Swaps in a minibinder against a fumarylacetoacetate hydrolase family protein

The target is a fumarylacetoacetate hydrolase family protein.

Target sequence: MTFVKIDGKKIEAGKIICLLRSYRAHAEEMGSKVSEKPEFFLKPGTAIIHGGDEIIIPGESDDVHHEVELAVIIGKPGKNISVETAMEHVAGYAVMIDVTARDIQAVAKKAGKPWTVAKGFDTFAPISDGVSASRVPDPRNLEIWLKVNGQYRQRSCTGMMIYSIPEIISHISGIMTLEAGDIIATGTPEGVSRLVPGDAVTAGIGSVGEINVSVSKCPVKR

Starting binder, 94 residues: MKEIVKRYVKRAKEILKEAIKKNLSPEEIAKEFMKLYRELVKELAEEGLATPRIKLDLLEFFSVYFYQYLIKEGGDQEKADKLWDILMKLGKLI

The two are predicted to dock like this:
């Protein structure tokens, strides 16, 4: 059973819903309302791994990258959820790494094709143990970071997110039902970089937690 | 608000160029950061724009801006990391 933990309690993992480009890059975006709706894609639950596990670089890719993201874990199911009630649906938060085969993604993106082939490999969704929402009263005021071999590659704050968590939940739930155990990865800050076999990856988000994973290469190509 | 923040980004860039040129310490750069930030908040408050959320968002934005500038333009990861630690501690006190 694929799962996520909240305060040590296992929850069967549902859909993994990931935002595109959700961190601010320019000063002009500060304080402004965003007119565009968030775009998103899915990762399969079979991509989930936990602390102490390995990201396995598949034979199909030479350009696998990390992307540290705040994960929102859904507790109360819903569809067409309003912004005003959206936070009632959140069970908790975790740290996720949205692992990406960037070479495969670039080909799919140029061809206007789906990204599942770049995002959906086994091991491509490391997720930390999570904490209940009540332990994180302001999830948009946290440090978010990732280290490779002890060196910071990503380092930012969740306040740089373009969309609020209520806005994200409201938008996604207008398209598909959110169920208990669904995971929403809310985007990554700048600093994504290539992983190689033998790397040690640590990622963390303030009071949410940390995850440690190693990186290996699949011994069988394909 | 965009025009005010754009002016302060320009000022931040000037501060950071000077900081690199004079090889200022992380502590000295943090002092310049706080001067800039407090002036920004004051100007936004005069316009009725300084909500708690906006103040937090701008603190984080300029912290990231200073950090990334020192890495990208200064080539000094160690100084940037030390500055980040100082700014995150100061942000908790504000």
């Amino acid at each position: 059973m694929t799962f996520v933990k909240i305060d040590g309690k296992k929850i069967e993992a549902g859909k993994i819903i990931c935002l595109l480009r959700s961190y601010r890059a320019h000063a002009e975006e500060m304080g402004s309302k965003v007119s565009e709706k968030p775009e998103f894609f899915l990762k399969p639950g079979t991509a989930i791994i936990h602390g102490g596990d390995e990201i396995i670089i598949p034979g199909e890719s030479d350009d696998v990258h990390h992307e540290v993201e705040l994960a929102v874990i859904i507790g109360k199911p819903g569809k067409n959820i309003s912004v005003e009630t959206a936070m009632e649906h959140v069970a908790g938060y975790a740290v996720m790494i949205d692992v990406t085969a960037r070479d495969i993604q670039a080909v799919a993106k140029k061809a206007g094709k789906p990204w599942t082939v770049a995002k959906g490999f086994d091991t491509f969704a490391p997720i930390s143990d999570g904490v209940s929402a009540s332990r994180v009263p302001d999830p948009r005021n946290l440090e978010i970071w990732l280290k490779v071999n002890g060196q910071y590659r990503q380092r930012s704050c969740t306040g740089m997110m373009i969309y609020s968590i209520p806005e994200i939940i409201s938008h996604i739930s207008g398209i598909m039902t959110l169920e208990a155990g669904d995971i929403i990865a809310t985007g990554t800050p700048e600093g994504v970089s290539r992983l190689v076999p033998g790397d040690a990856v640590t990622a963390g988000i303030g009071s949410v937690g940390e995850i440690n994973v190693s990186v290996s290469k699949c011994p069988v190509k394909r | 608000m965009k025009e005010i923040v754009k002016r302060y980004v320009k000022r931040a860039k000037e501060i950071l160029k000077e900081a690199i040129k004079k090889n200022l310490s992380p502590e000295e750069i943090a002092k310049e950061f706080m001067k800039l930030y407090r002036e920004l908040v004051k100007e936004l408050a005069e316009e009725g724009l300084a909500t708690p959320r906006i103040k937090l968002d701008l603190l984080e934005f300029f912290s990231v801006y200073f950090y990334q500038y020192l890495i990208k333009e200064g080539g000094d990861q160690e100084k940037a990391d030390k500055l980040w630690d100082i700014l995150m501690k100061l942000g908790k006190l504000i």

All structures and binding outcomes here are computed predictions, and none has been measured.

The first mutant is L56I/F61A/D81N. Binder Leu56 grazes target Asn141, Phe61 lies against target His26, Ala27, Met30 and Met160, and Asp81 forms a salt bridge with target Arg155. With these swaps included, the binder is predicted to outbind the starting design, and it becomes the parent sequence. Ile56 packs on Asn141, Ala61 keeps the ring's partners except His26, and Asn81 hydrogen-bonds to Arg155 and rests on target Tyr152. Binder Val5 and Val9 also reach target Glu28, and binder Asp57 reaches Met30. Removing the ring may let the helices settle closer, though no swap can be credited separately.

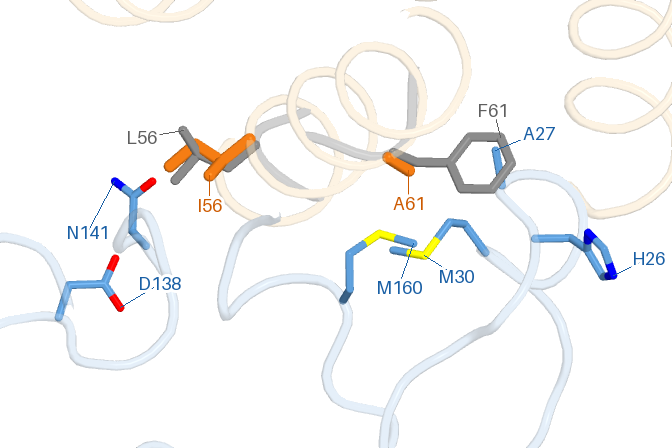
F61A and L56I near target Ala27, Met30, Asn141 and Met160, with old side chains gray, new ones orange and target residues blue. In every panel, a dashed line is a polar contact in that particular model; the description keeps to bonds found in a majority of the models.

A61L enlarges the helix 3 alanine that touches target Ala27, Met30 and Met160. Applied to this binder, it yields a looser predicted binder, and Ala61 stays. Leucine finds no new partners, while binder Met1 and Val5 lose target Gly31 and Glu28. The extra bulk probably props helix 1 away from the target.

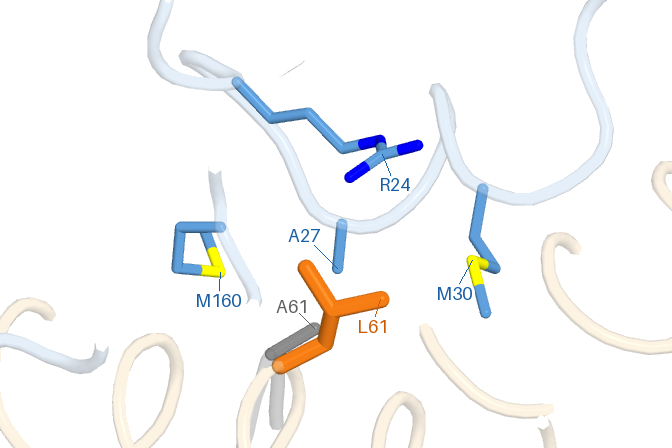
A61L beside target Arg24, Ala27, Met30 and Met160.

Next is R53H/I56N/E60W/W84T. Binder Arg53 pairs with target Asp138, Ile56 touches target Asn141, and Glu60 contacts target Cys157 and the Gly159 backbone. Binder Trp84 hydrogen-bonds to target Glu143 and covers the strand from Arg155 to Cys157. By prediction, this mutant may well bind far less tightly than the parent sequence, and it is dropped. Asn56 hydrogen-bonds to Asn141 and Trp60 reaches Glu143, Ser156 and Cys157, but His53 loses the salt bridge and Thr84 retains only Arg155. Losing the broad ring at 84 is a plausible contributor.

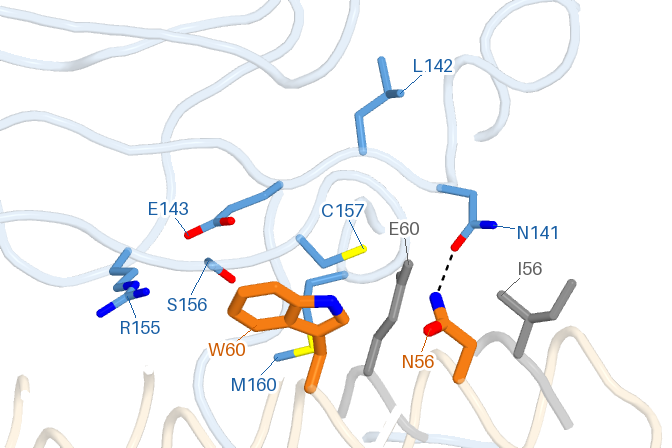
E60W and I56N near target Asn141, Glu143, Ser156 and Cys157.

M88G removes a helix 4 side chain that rests on target Glu143 and Cys157. As long as it is included, the binder is expected to fall far short of the parent sequence, so Met88 stays. Gly88 makes no lasting contact. The swap likely leaves a gap in the interface, and glycine may also loosen the helix carrying Trp84.

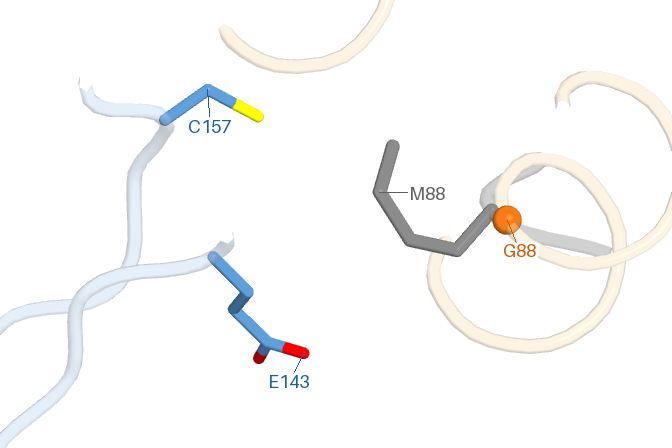
M88G opposite target Glu143 and Cys157.

In V9L/R53L/I56T/E60K, binder Val9 starts against target Ala27 and Glu28, Arg53 against Asp138, Ile56 against Asn141, and Glu60 against Cys157 and Gly159. The combination yields a looser binder in the model and is set aside. Leu9 keeps its partners, but Leu53 cannot form the salt bridge, Thr56 only brushes Asn141, and Lys60 loses the backbone hydrogen bond. These losses along helix 3 may add up.

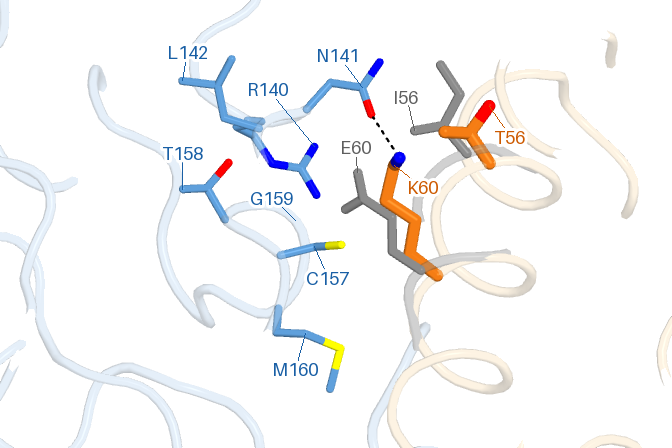
E60K and I56T near target Asn141, Cys157 and Gly159.

V5I/R53Q/Y67N/W84Y changes the binder residues that meet target Glu28, Asp138, Arg155 and the Glu143/Arg155/Ser156/Cys157 patch, respectively. This mutant may well bind far more weakly than the parent sequence, according to the prediction, and is discarded. The model cannot place it reliably, so its contacts are unknown. Shrinking both aromatic side chains over Arg155 could be responsible.

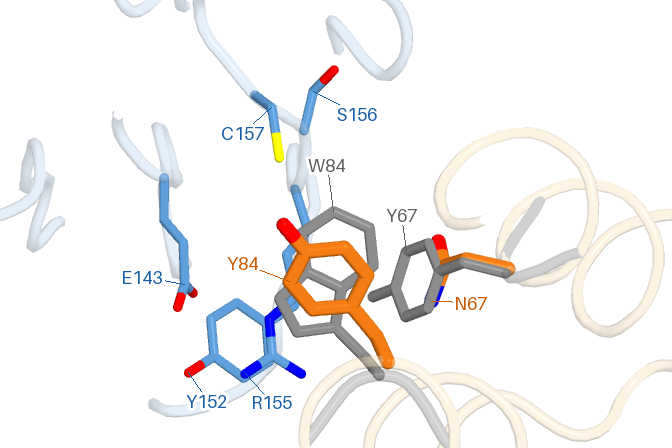
W84Y and Y67N, laid onto the earlier design's pose, near target Glu143, Arg155, Ser156 and Cys157.

E60N replaces the binder glutamate that packs on target Cys157 and hydrogen-bonds to the Gly159 backbone. With it, the binder is predicted to outbind the parent sequence, and the swap is carried forward. Asn60 keeps Cys157 and hydrogen-bonds to target Asn141 instead, while binder Met1 slips off target Gly31. A short, neutral amide probably fits here without the cost of partly burying a charge.

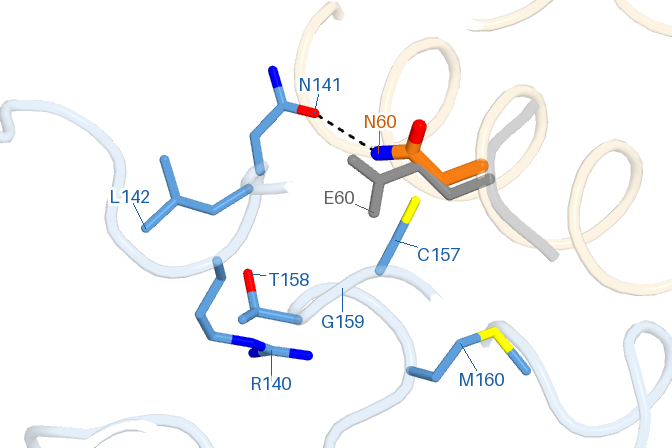
E60N among target Asn141, Cys157 and Gly159.

In V64Y/W84V/M88F, binder Val64 starts on target Ser156 and Met160, Trp84 on Glu143 and the Arg155 strand, and Met88 on Cys157. These swaps yield a far looser predicted binder and are not kept. Tyr64 trades Met160 for Arg155, Val84 touches only Arg155, and Phe88 only Glu143. None of the three now covers Cys157, suggesting that rings at neighbouring sites do not replace the tryptophan.

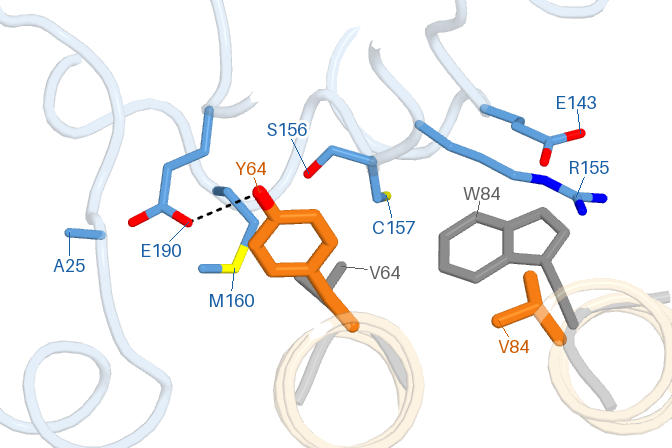
V64Y and W84V near target Glu143, Arg155, Ser156, Cys157 and Met160.

K2M/L58I/Q68H alters binder Lys2, which skims target Glu28 and Ser32, Leu58, which lies on target Met30, and Gln68, which hydrogen-bonds to target Glu190. In the model, this mutant may well bind as tightly as the parent sequence, which is retained. Met2 and Ile58 have no stable contacts, while His68 packs on Glu190 and hydrogen-bonds to the target's Arg155 backbone. The changes may be minor, or they may cancel.

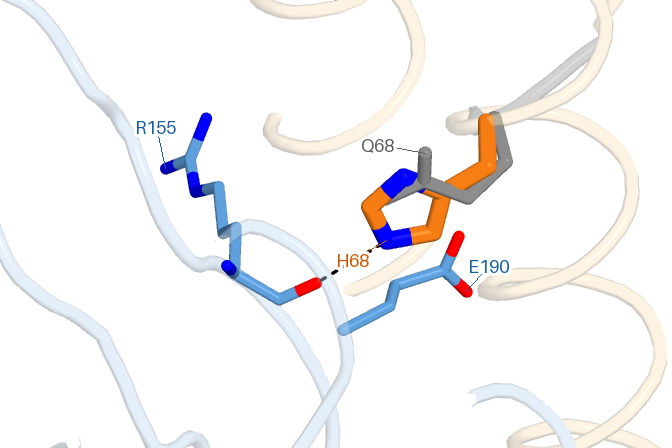
Q68H beside target Arg155 and Glu190.

R53K/D57E/L58I/A61I lies entirely in helix 3, where Arg53 pairs with target Asp138, Asp57 and Leu58 touch target Met30, and Ala61 touches target Ala27 and Met30. Carrying these swaps, the binder is expected to underperform the parent sequence, so they are dropped. Glu57 gains a salt bridge to target Arg24, Ile58 stays on Met30, and Ile61 adds Met160, but Lys53 loses Asp138. That loss, or crowding at 61 as suspected for leucine, may outweigh the gains.

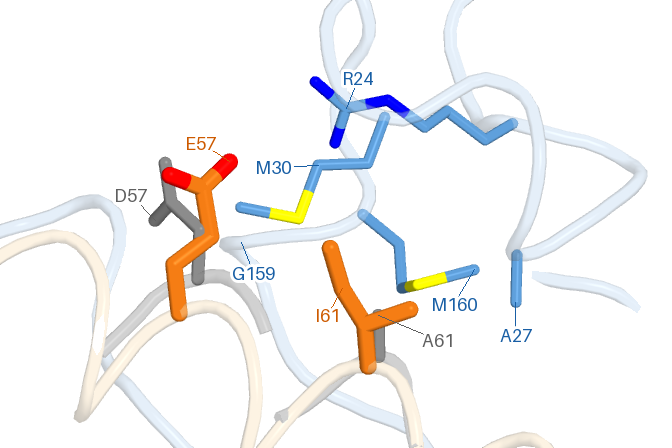
A61I and D57E near target Arg24, Ala27, Met30 and Met160.

K6R changes a helix 1 lysine that only grazes target Glu28. It yields a binder computed to be equivalent to the parent sequence and is not adopted. Arg6 has the same charge and the same marginal contact, which probably explains the tie.

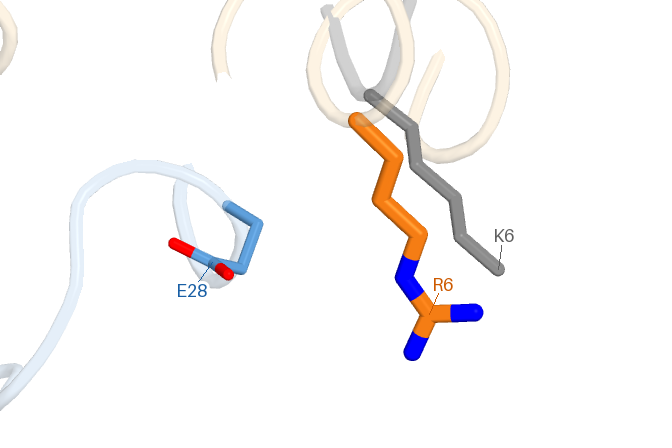
K6R near target Glu28.

In K2R/V5N/N60W/W84H, binder Lys2 and Val5 start in light contact around target Glu28, Asn60 meets Asn141 and Cys157, and Trp84 spans Glu143 and the Arg155 strand. This mutant is predicted to bind far less tightly than the parent sequence and is discarded. Arg2 stays peripheral, Asn5 hydrogen-bonds to the target's Met30 backbone, and Trp60 keeps both partners. His84 preserves the Glu143 hydrogen bond but leaves Ser156 and Cys157, and binder Val9 and Met88 also lose contacts. Tryptophan's broad surface may matter beyond its hydrogen bond, though the other swaps cloud this.

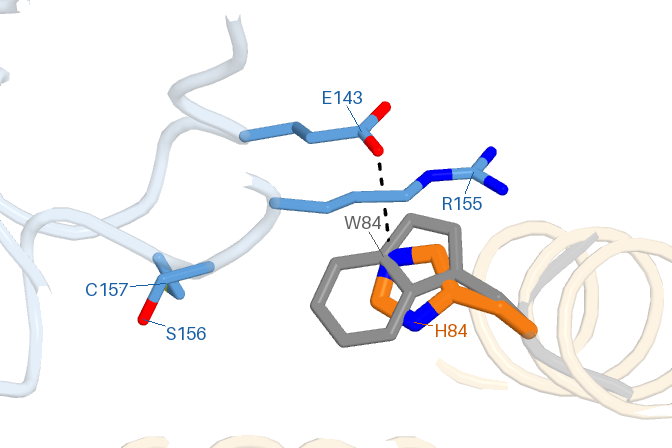
W84H against target Glu143, Arg155, Ser156 and Cys157.

L58M replaces the binder leucine resting on target Met30. With this swap, the binder is expected to track the parent sequence closely, and Leu58 stays. Met58 packs on the same residue, and binder Tyr65 now reaches target Ala27. Either hydrophobic side chain seems adequate at 58.

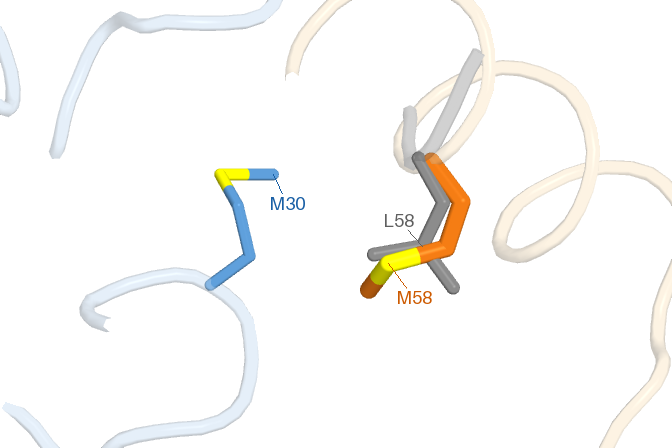
L58M against target Met30.

I54V/L58M/Y65F/G91K combines that swap at the Met30 contact with changes to binder Ile54, Tyr65 and Gly91, none of which touches the target consistently. Together they yield a tighter predicted binder, which becomes the parent sequence. Val54 stays out of contact, Met58 keeps Met30, Phe65 packs on target Ala27 as binder Ala61 leaves it, and Lys91 hydrogen-bonds to target Asn141. Since L58M alone is neutral, the other swaps probably matter. Lys91 both adds a contact and replaces a helix-weakening glycine, but its effect is not isolated.

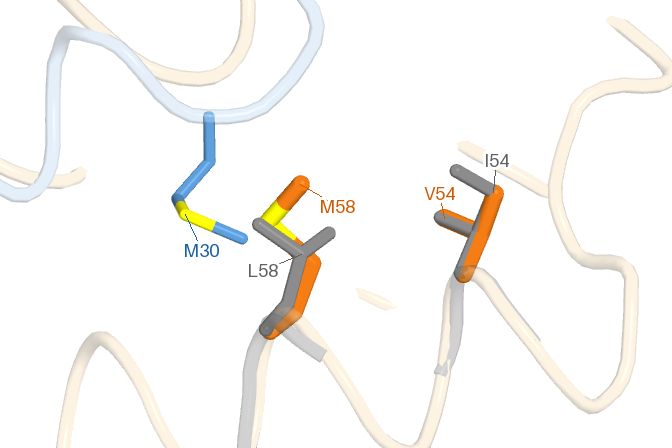
L58M and I54V, with target Met30.

K6R is tried on this new background, where binder Lys6 still skims target Glu28. Taken alone, the mutant may well bind as tightly as the parent sequence in the model, and Lys6 stays. Arginine again makes only glancing contact.

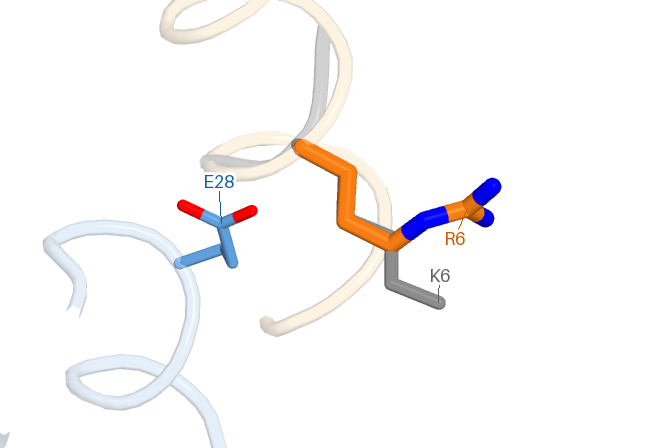
K6R alongside target Glu28.

The best design overall carries I54V/L56I/L58M/E60N/F61A/Y65F/D81N/G91K. It is predicted to bind far better than the starting design, with a confidently modelled interface.

Final binder: MKEIVKRYVKRAKEILKEAIKKNLSPEEIAKEFMKLYRELVKELAEEGLATPRVKIDMLNAFSVFFYQYLIKEGGDQEKANKLWDILMKLKKLI

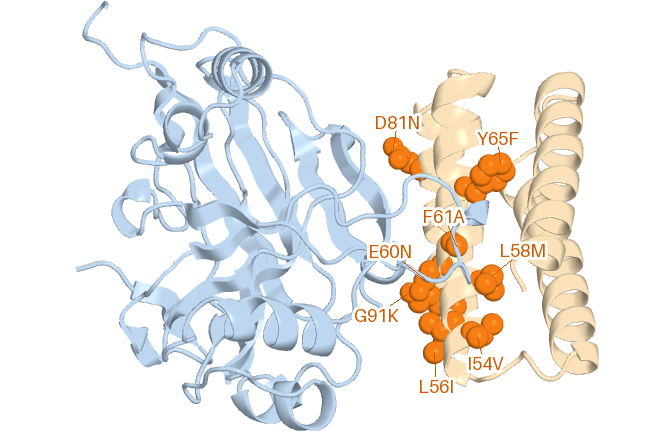
The final complex, with the target pale blue, the binder pale orange and side chains that differ from the start as orange spheres.

The predictions favor a binder that covers the target strand from Arg155 to Cys157 with Trp84, supported by Val64 and Tyr67, with Met88 packed alongside on target Glu143. Glycine at 88 is very costly, and every mutant lacking Trp84 fares far worse, although each has other swaps too. Binder Asn81 and Asp85 give target Arg155 polar partners, and Gln68 and Lys72 do the same for target Glu190.

Near target Asn141, the predictions favor a short, neutral asparagine at binder position 60, accompanied by Ile56 and Lys91. Mutants with tryptophan or lysine at 60 lose ground, as do all those giving up the salt bridge from binder Arg53 to target Asp138, always alongside other changes.

Against target Ala27 and Met30, they favor a small residue at binder position 61, flanked by hydrophobic side chains such as leucine or methionine at 58 and phenylalanine at 65. Added bulk at 61 is best avoided, while lysine and arginine serve equally at the peripheral position 6.